# Tuning a minibinder against ribosomal protein uL23

The starting design was a helical, 69-residue minibinder against large ribosomal subunit protein uL23 from *Vesicomyosocius okutanii* subsp. *Calyptogena okutanii*. Binding was never measured; every structure and outcome here is a computational prediction.

Target sequence: MNQEKVLKTLLMPIVSEKMTMLSANNQYAFKVRMDSSKREIKAAVEILLGVNVENVTTLIVKGKKKIFKGRTGSRPNWKKAMVKVSAGQIIDVNRT

Starting binder: SFEEEIEEALRDDNPEVRRGARIALRLHEMFGLSERQVRRIIRRTREMRPEDFEAAARLIERELEEAEQ

Modelled complex:
């Protein structure tokens, strides 16, 4: 198992065509714990991936409502982190 | 040798280096993190500000604990 697959377990990178396009601009998205701070995310990415992080932004993605047996509930909210790394560095989220 | 380097870090006088070595070893054993990356984590632990390392370590240890469940 390579490093990138291990990090997918720990940092849960968000992989999509949109995020693939953003990686050309040194930006990467991760699904992180609600209790994670920008400081924690920056430090963890830097130590785990050996990159310099220029910026971290986070936002809360609202869970969609779900109805089960006449009861209203919501899927959990989750936190999305957008990480920009220094020019000339990459995070390999899909490597063959 | 890699094993000697890890055991030396696990016995380092600095408790933060010991903590970083334990994290790196868990990642190596549980998920196959490469020896190069393990060495990098330990080196970065020595280079980081204590508060930054604490923040990173808390996140990583929490994620590792959940992955074991």
């Amino acid at each position: 198992m390579n490093q990138e697959k291990v990090l997918k377990t720990l940092l849960m990178p968000i992989v999509s065509e949109k995020m693939t396009m953003l990686s050309a601009n040194n930006q990467y998205a991760f699904k992180v714990r609600m209790d994670s701070s920008k400081r924690e995310i920056k430090a963890a990415v830097e130590i785990l991936l050996g990159v310099n992080v220029e910026n971290v932004t986070t936002l809360i993605v609202k869970g969609k409502k779900k109805i089960f047996k006449g009861r209203t509930g919501s899927r959990p909210n989750w936190k999305k982190a957008m990480v920009k790394v220094s020019a000339g560095q990459i995070i390999d989220v899909n490597r063959t | 040798s890699f094993e000697e380097e890890i055991e030396e870090a696990l016995r380092d006088d600095n408790p933060e280096v010991r903590r970083g070595a334990r994290i790196a070893l868990r990642l190596h054993e549980m998920f196959g993190l490469s020896e190069r990356q393990v060495r990098r984590i330990i080196r970065r632990t020595r280079e980081m500000r204590p508060e930054d390392f604490e923040a990173a370590a808390r996140l990583i240890e929490r994620e590792l604990e959940e992955a074991e469940q």

The binder's fourth helix lay along a target helix, setting F53, A56, L59 and I60 against a nonpolar strip that included the target's A43, A44, I47 and L48. Salt bridges flanked the strip: the binder's D52 paired with the target's R39, R62 with D35, and E66 with R33. Binder helix 3 also leaned on target I47, while helix 2 reached target V6 and T9.

Each variant was built on the best design so far, the incumbent, and compared with it.

## D52P and R62A

D52P and R62A, both in helix 4, sharply reduced predicted binding. They removed the salt bridges to target R39 and D35, and no reliable binding position emerged. Proline lacks a backbone NH and may also have disturbed the helix.

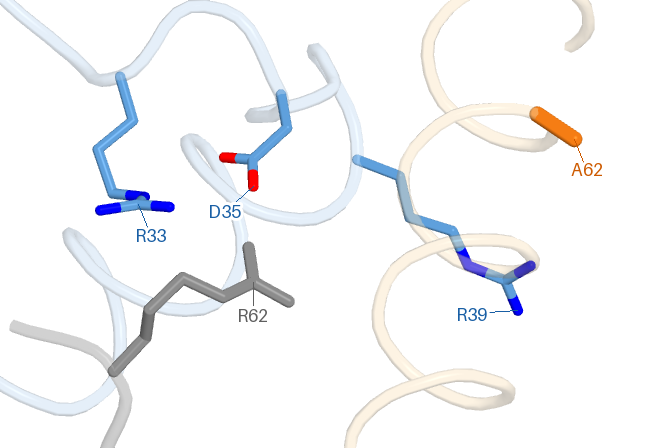
R62A overlaid on the earlier pose, with the old side chain gray, the new one orange and target R33, D35 and R39 blue. In every panel, a dashed line is a polar contact in that particular model; the description keeps to bonds found in a majority of the models.

## E51R and L59D

The helix 4 pair E51R and L59D came out far behind in the prediction, with its placement uncertain. Binder E51 had rested against target R39, and L59 against target E40, I41 and A44. Both mutations plausibly brought like charges together, and aspartate also gave up leucine's nonpolar surface.

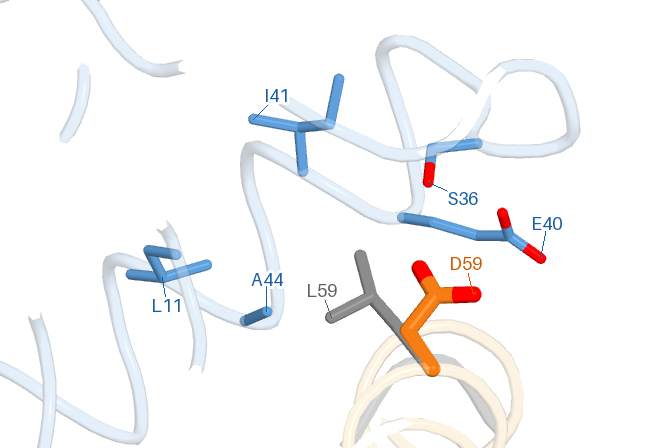
L59D overlaid on the earlier pose, with target L11, S36, E40, I41 and A44.

## L27A and E66M

With L27A in helix 2 and E66M in helix 4, the design was far inferior by the score and did not dock convincingly. Binder L27 had only grazed target V6, L10 and L48, so alanine may have cost packing within the binder itself. Methionine could not keep the salt bridge to target R33.

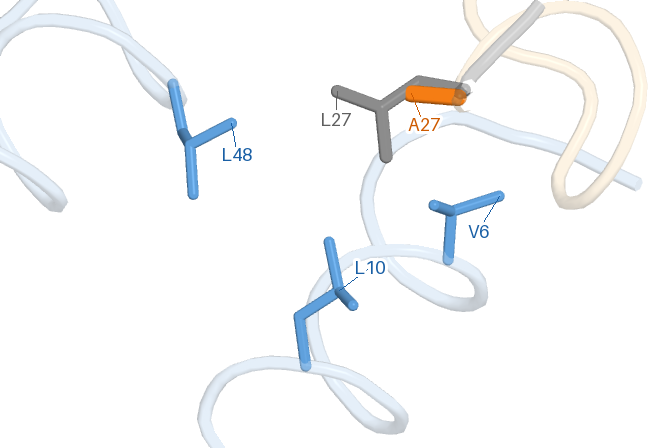
L27A overlaid on the earlier pose, with target V6, L10 and L48.

## L27Y and R49Y

Combining L27Y with the loop mutation R49Y greatly reduced predicted binding. Removing the binder's positive charge near target R39 might have eased repulsion, yet no dependable complex formed. Tyrosine may have been too bulky at position 27, though the contacts leave this open.

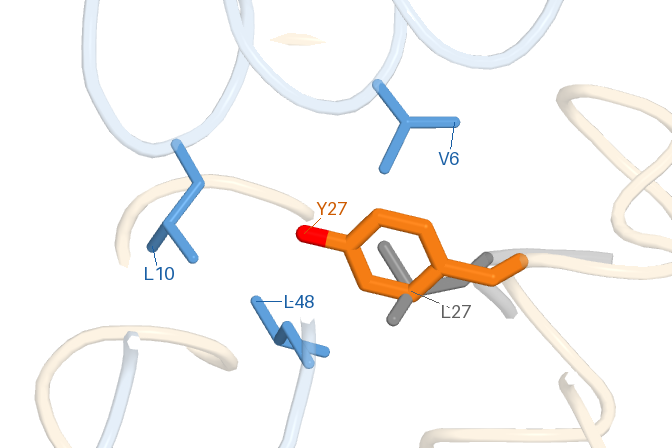
L27Y beside target V6, L10 and L48.

## L33Y and E66D

L33Y, in the loop after helix 2, and E66D together improved predicted binding. The leucine had brushed target Q3 and V6; the tyrosine brushed L7 and L48 instead. The shorter D66 kept the salt bridge to target R33, binder E63 gained one to the same arginine, and binder R40 reached target L49. These added contacts may explain the gain, though neither mutation was tested alone. This variant became the incumbent.

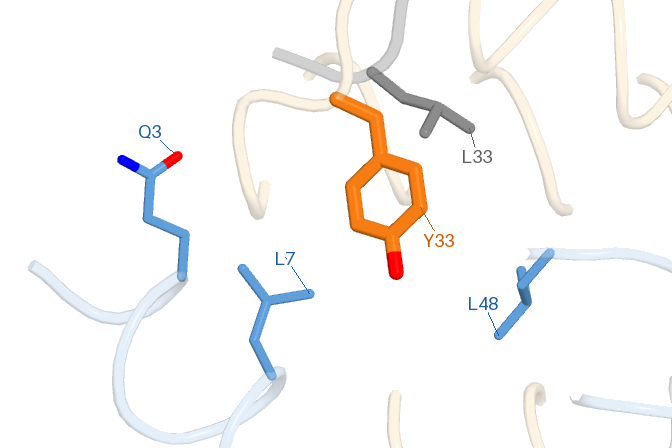
L33Y beside target Q3, L7 and L48.

## L59N and R62Y

L59N with R62Y fell far behind the new incumbent in the prediction, leaving no trustworthy arrangement. In the incumbent, L59 nestled among target L10, R33, S36 and E40, a spot that polar asparagine probably filled poorly. Tyrosine also gave up the charge pairing with target D35.

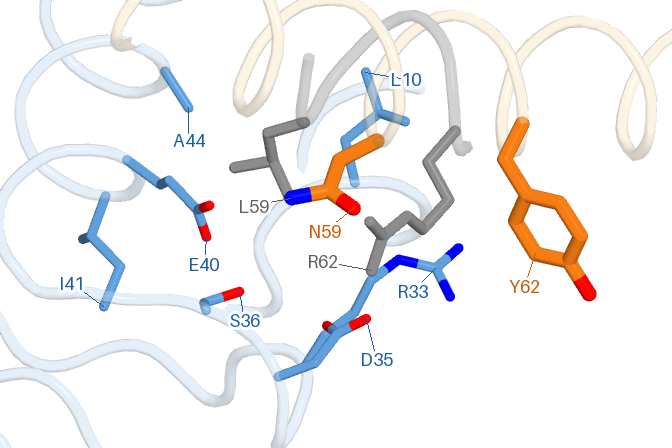
L59N and R62Y among target L10, R33, D35, S36 and E40.

## F31T and R62E

Predicted binding was much reduced by F31T, in helix 2, and R62E, and the binder's position became unclear. Threonine replaced a ring that had rested on target V6, and its branched side chain tends to suit helices poorly. Glutamate may have been repelled by target D35.

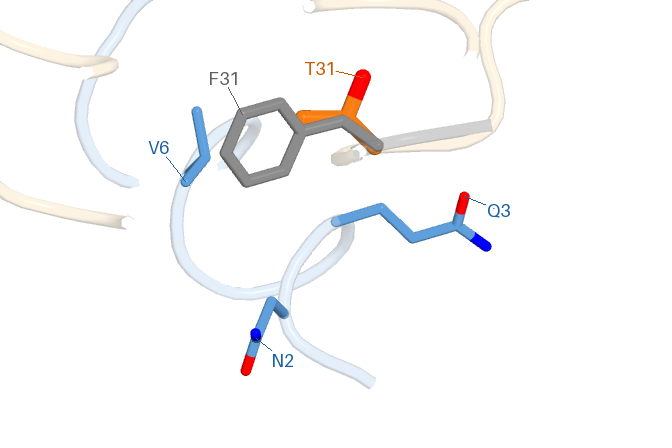
F31T overlaid on the earlier pose, with target N2, Q3 and V6.

## E63Y and A67W

E63Y and A67W, near the end of helix 4, left predicted binding essentially unchanged. Y63 lost the salt bridge to target R33 but lay against that residue and hydrogen-bonded to its backbone, perhaps an even trade. Binder L27 gained contact with target L10, while W67, like the alanine, found no lasting partner. Neither mutation was kept.

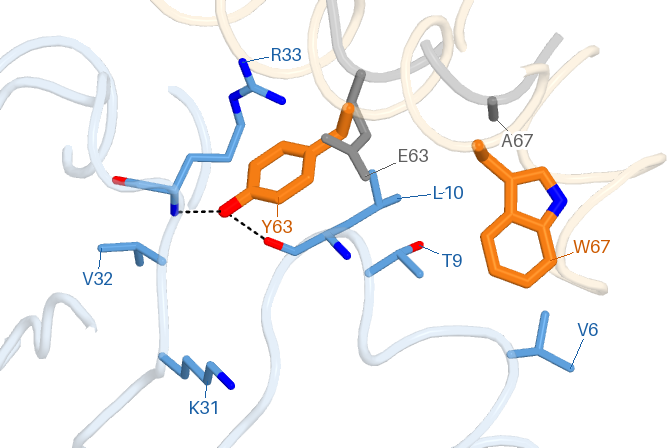
E63Y and A67W with target V6, T9, L10, K31, V32 and R33.

## L27Y and L59A

The variant carrying L27Y and L59A was far inferior by the score and could not be placed reliably. Alanine probably left a gap where L59 had met target L10 and E40. Binder L27 had only skimmed target L48, but its tyrosine replacement had accompanied an earlier large loss, so either mutation could have been responsible.

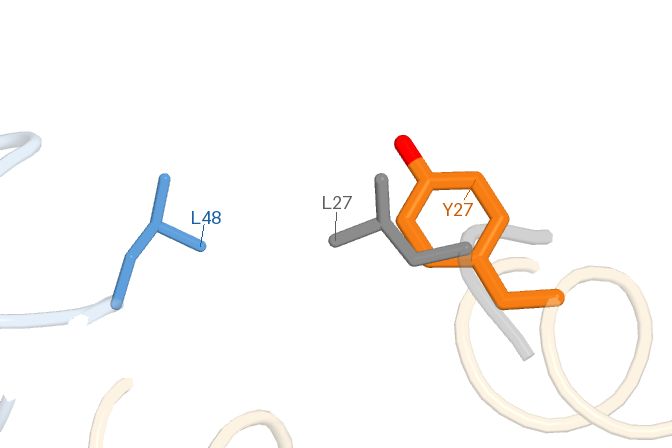
L27Y overlaid on the earlier pose, with target L48.

## R40Y and R44L

R40Y and R44L, both in helix 3, came out behind in the prediction. Y40 still touched target G50 but lost arginine's hydrogen bond to the L48 backbone, and L44 kept target I47 but lost G50. The binder shifted, its Y33 taking up a bond to that backbone while its E63 lost the bridge to target R33. Arginines may suit this end of the target helix, where backbone carbonyls tend to be exposed.

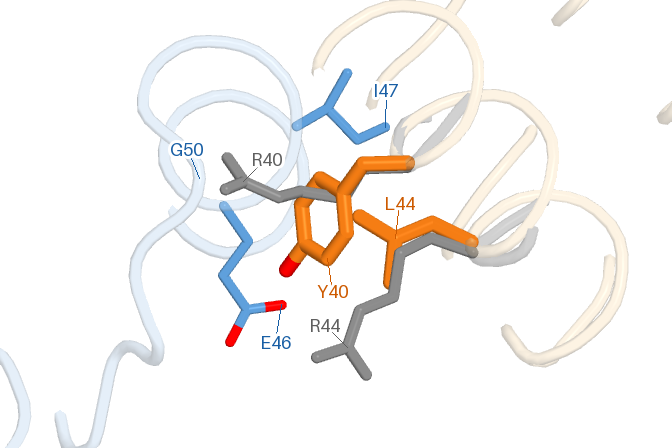
R40Y and R44L near target E46, I47 and G50, with the old binder overlaid on the new pose.

## Q37S and E63A

Q37S, in helix 3, and E63A reduced predicted binding. Serine no longer reached target T96, and alanine kept target L10 but lost T9 and the R33 salt bridge. Binder R40 also let go of target L49. The shorter side chains apparently gave up contacts without replacing them.

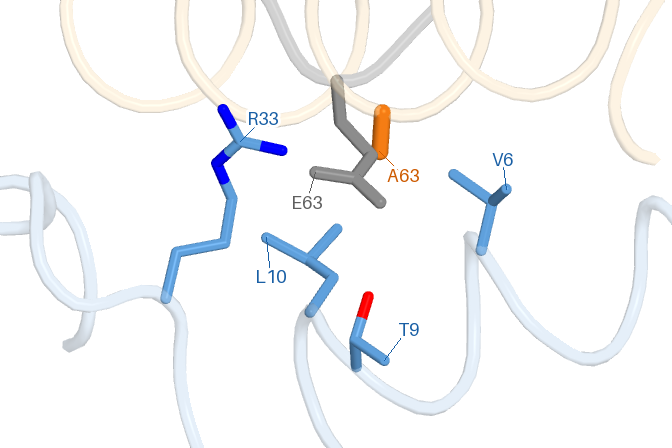
E63A beside target V6, T9, L10 and R33.

## R62Y and E63A

Pairing R62Y with E63A put the design far behind in the prediction, without a credible docking position. The incumbent had used these side chains to bridge to target D35 and R33, and bulky tyrosine may have compounded the loss by crowding that loop.

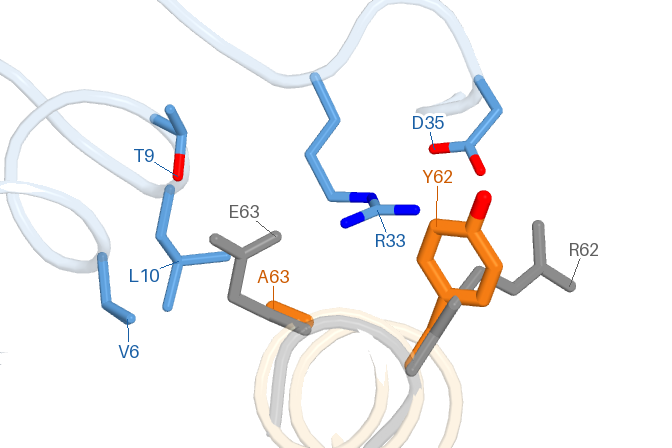
E63A and R62Y overlaid on the earlier pose, with target T9, L10, R33 and D35.

## M30F and R44F

M30F, in helix 2, and R44F proved inferior by the score. Position 30 made no persistent target contact before or after. F44 stayed on target I47 and exchanged G50 for E46, whose negative charge may favor arginine over an uncharged ring.

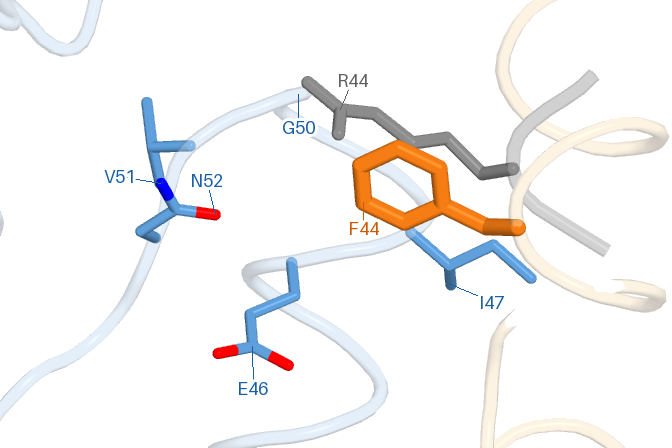
R44F beside target E46, I47, G50, V51 and N52.

## A55V and I60V

Predicted binding dropped steeply with A55V and I60V in helix 4, and no clear binding mode remained. Binder A55 had sat against target R39 and E40, and I60 against L10 and L48. Valine may have been too large for the first site and too short for the second.

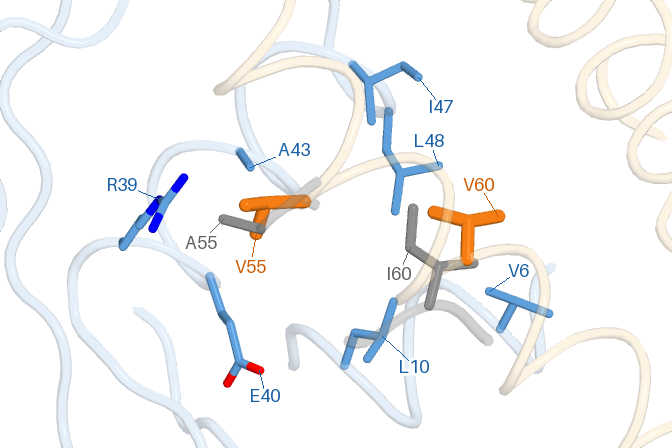
A55V and I60V with target L10, R39, E40, A43, I47 and L48.

## F31T and L59K

F31T with L59K was far inferior by the score, with no settled placement. The mutations removed the ring on target V6 and put a positive charge beside target L10 and R33. Like the other replacements for L59, lysine probably could not reproduce its compact nonpolar fit.

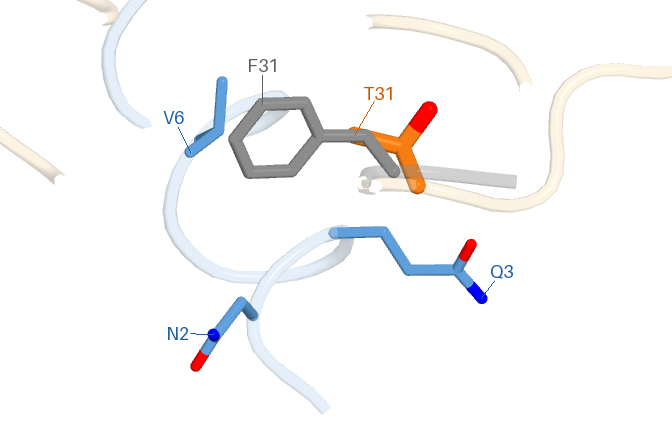
F31T overlaid on the earlier pose, near target N2, Q3 and V6.

## F31K and R62A

F31K and R62A greatly improved predicted binding. The binder shifted, and its K31 lay against target L11, whereas the phenylalanine had met V6. Binder L27 also reached L11, and Y33 hydrogen-bonded to that residue's backbone while touching target P13. A62 still contacted target R33, now without a like charge, although the R62 and E63 salt bridges were lost.

The new grip around target L11 plausibly outweighed those losses. R62A had fared badly alongside D52P in the starting design, so the gain belongs to this pair in this setting. The variant became the incumbent.

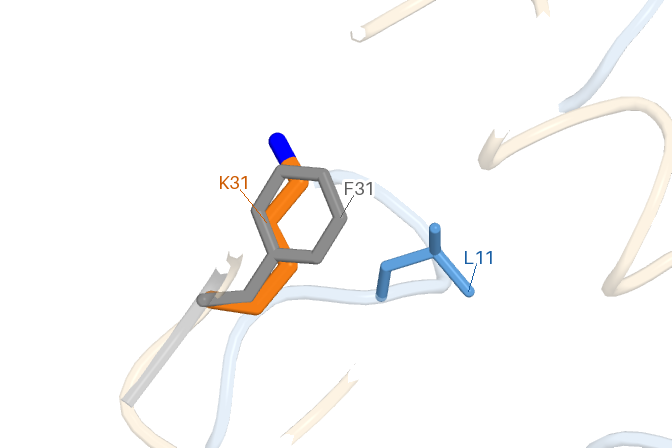
F31K beside target L11, with the old binder overlaid on the new pose.

## What uL23 wants from a binder

The best design carried F31K, L33Y, R62A and E66D. It was far superior to the start by the score, with a confidently predicted interface.

Final binder: SFEEEIEEALRDDNPEVRRGARIALRLHEMKGYSERQVRRIIRRTREMRPEDFEAAARLIEAELEDAEQ

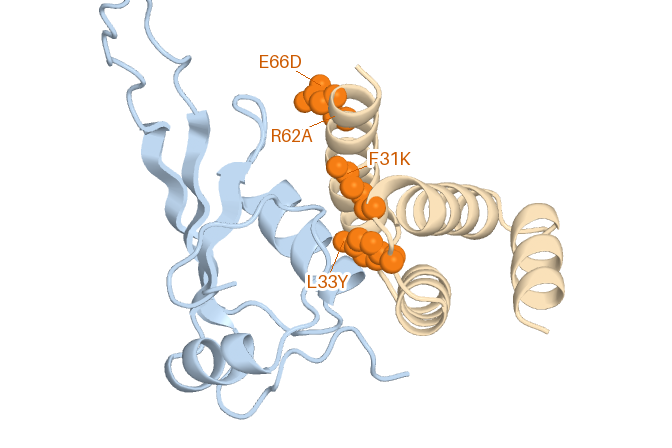
The final complex, with the target pale blue, the binder pale orange and the mutated side chains as orange spheres.

Because mutations came in pairs, preferences at single positions are inferences. The predictions favor a closely fitted nonpolar face on binder helix 4: leucine at 59, isoleucine at 60, alanines at 55 and 56, and F53 against target I47. Every variant replacing L59 or helix 2's L27 fell far behind.

Around that core, they favor acidic binder residues at 52 and 66, facing target R39 and R33, and arginines at 40 and 44, bonding to the target's backbone. Position 63 appeared to accept glutamate or tyrosine better than alanine. The binder's L27, K31 and Y33 formed a further patch on target L11, accompanied by a small, neutral residue at 62.

The predictions argue against threonine at binder position 31, proline at 52, tyrosine or glutamate at 62, nonpolar replacements at 44, and small, polar or charged side chains at 59.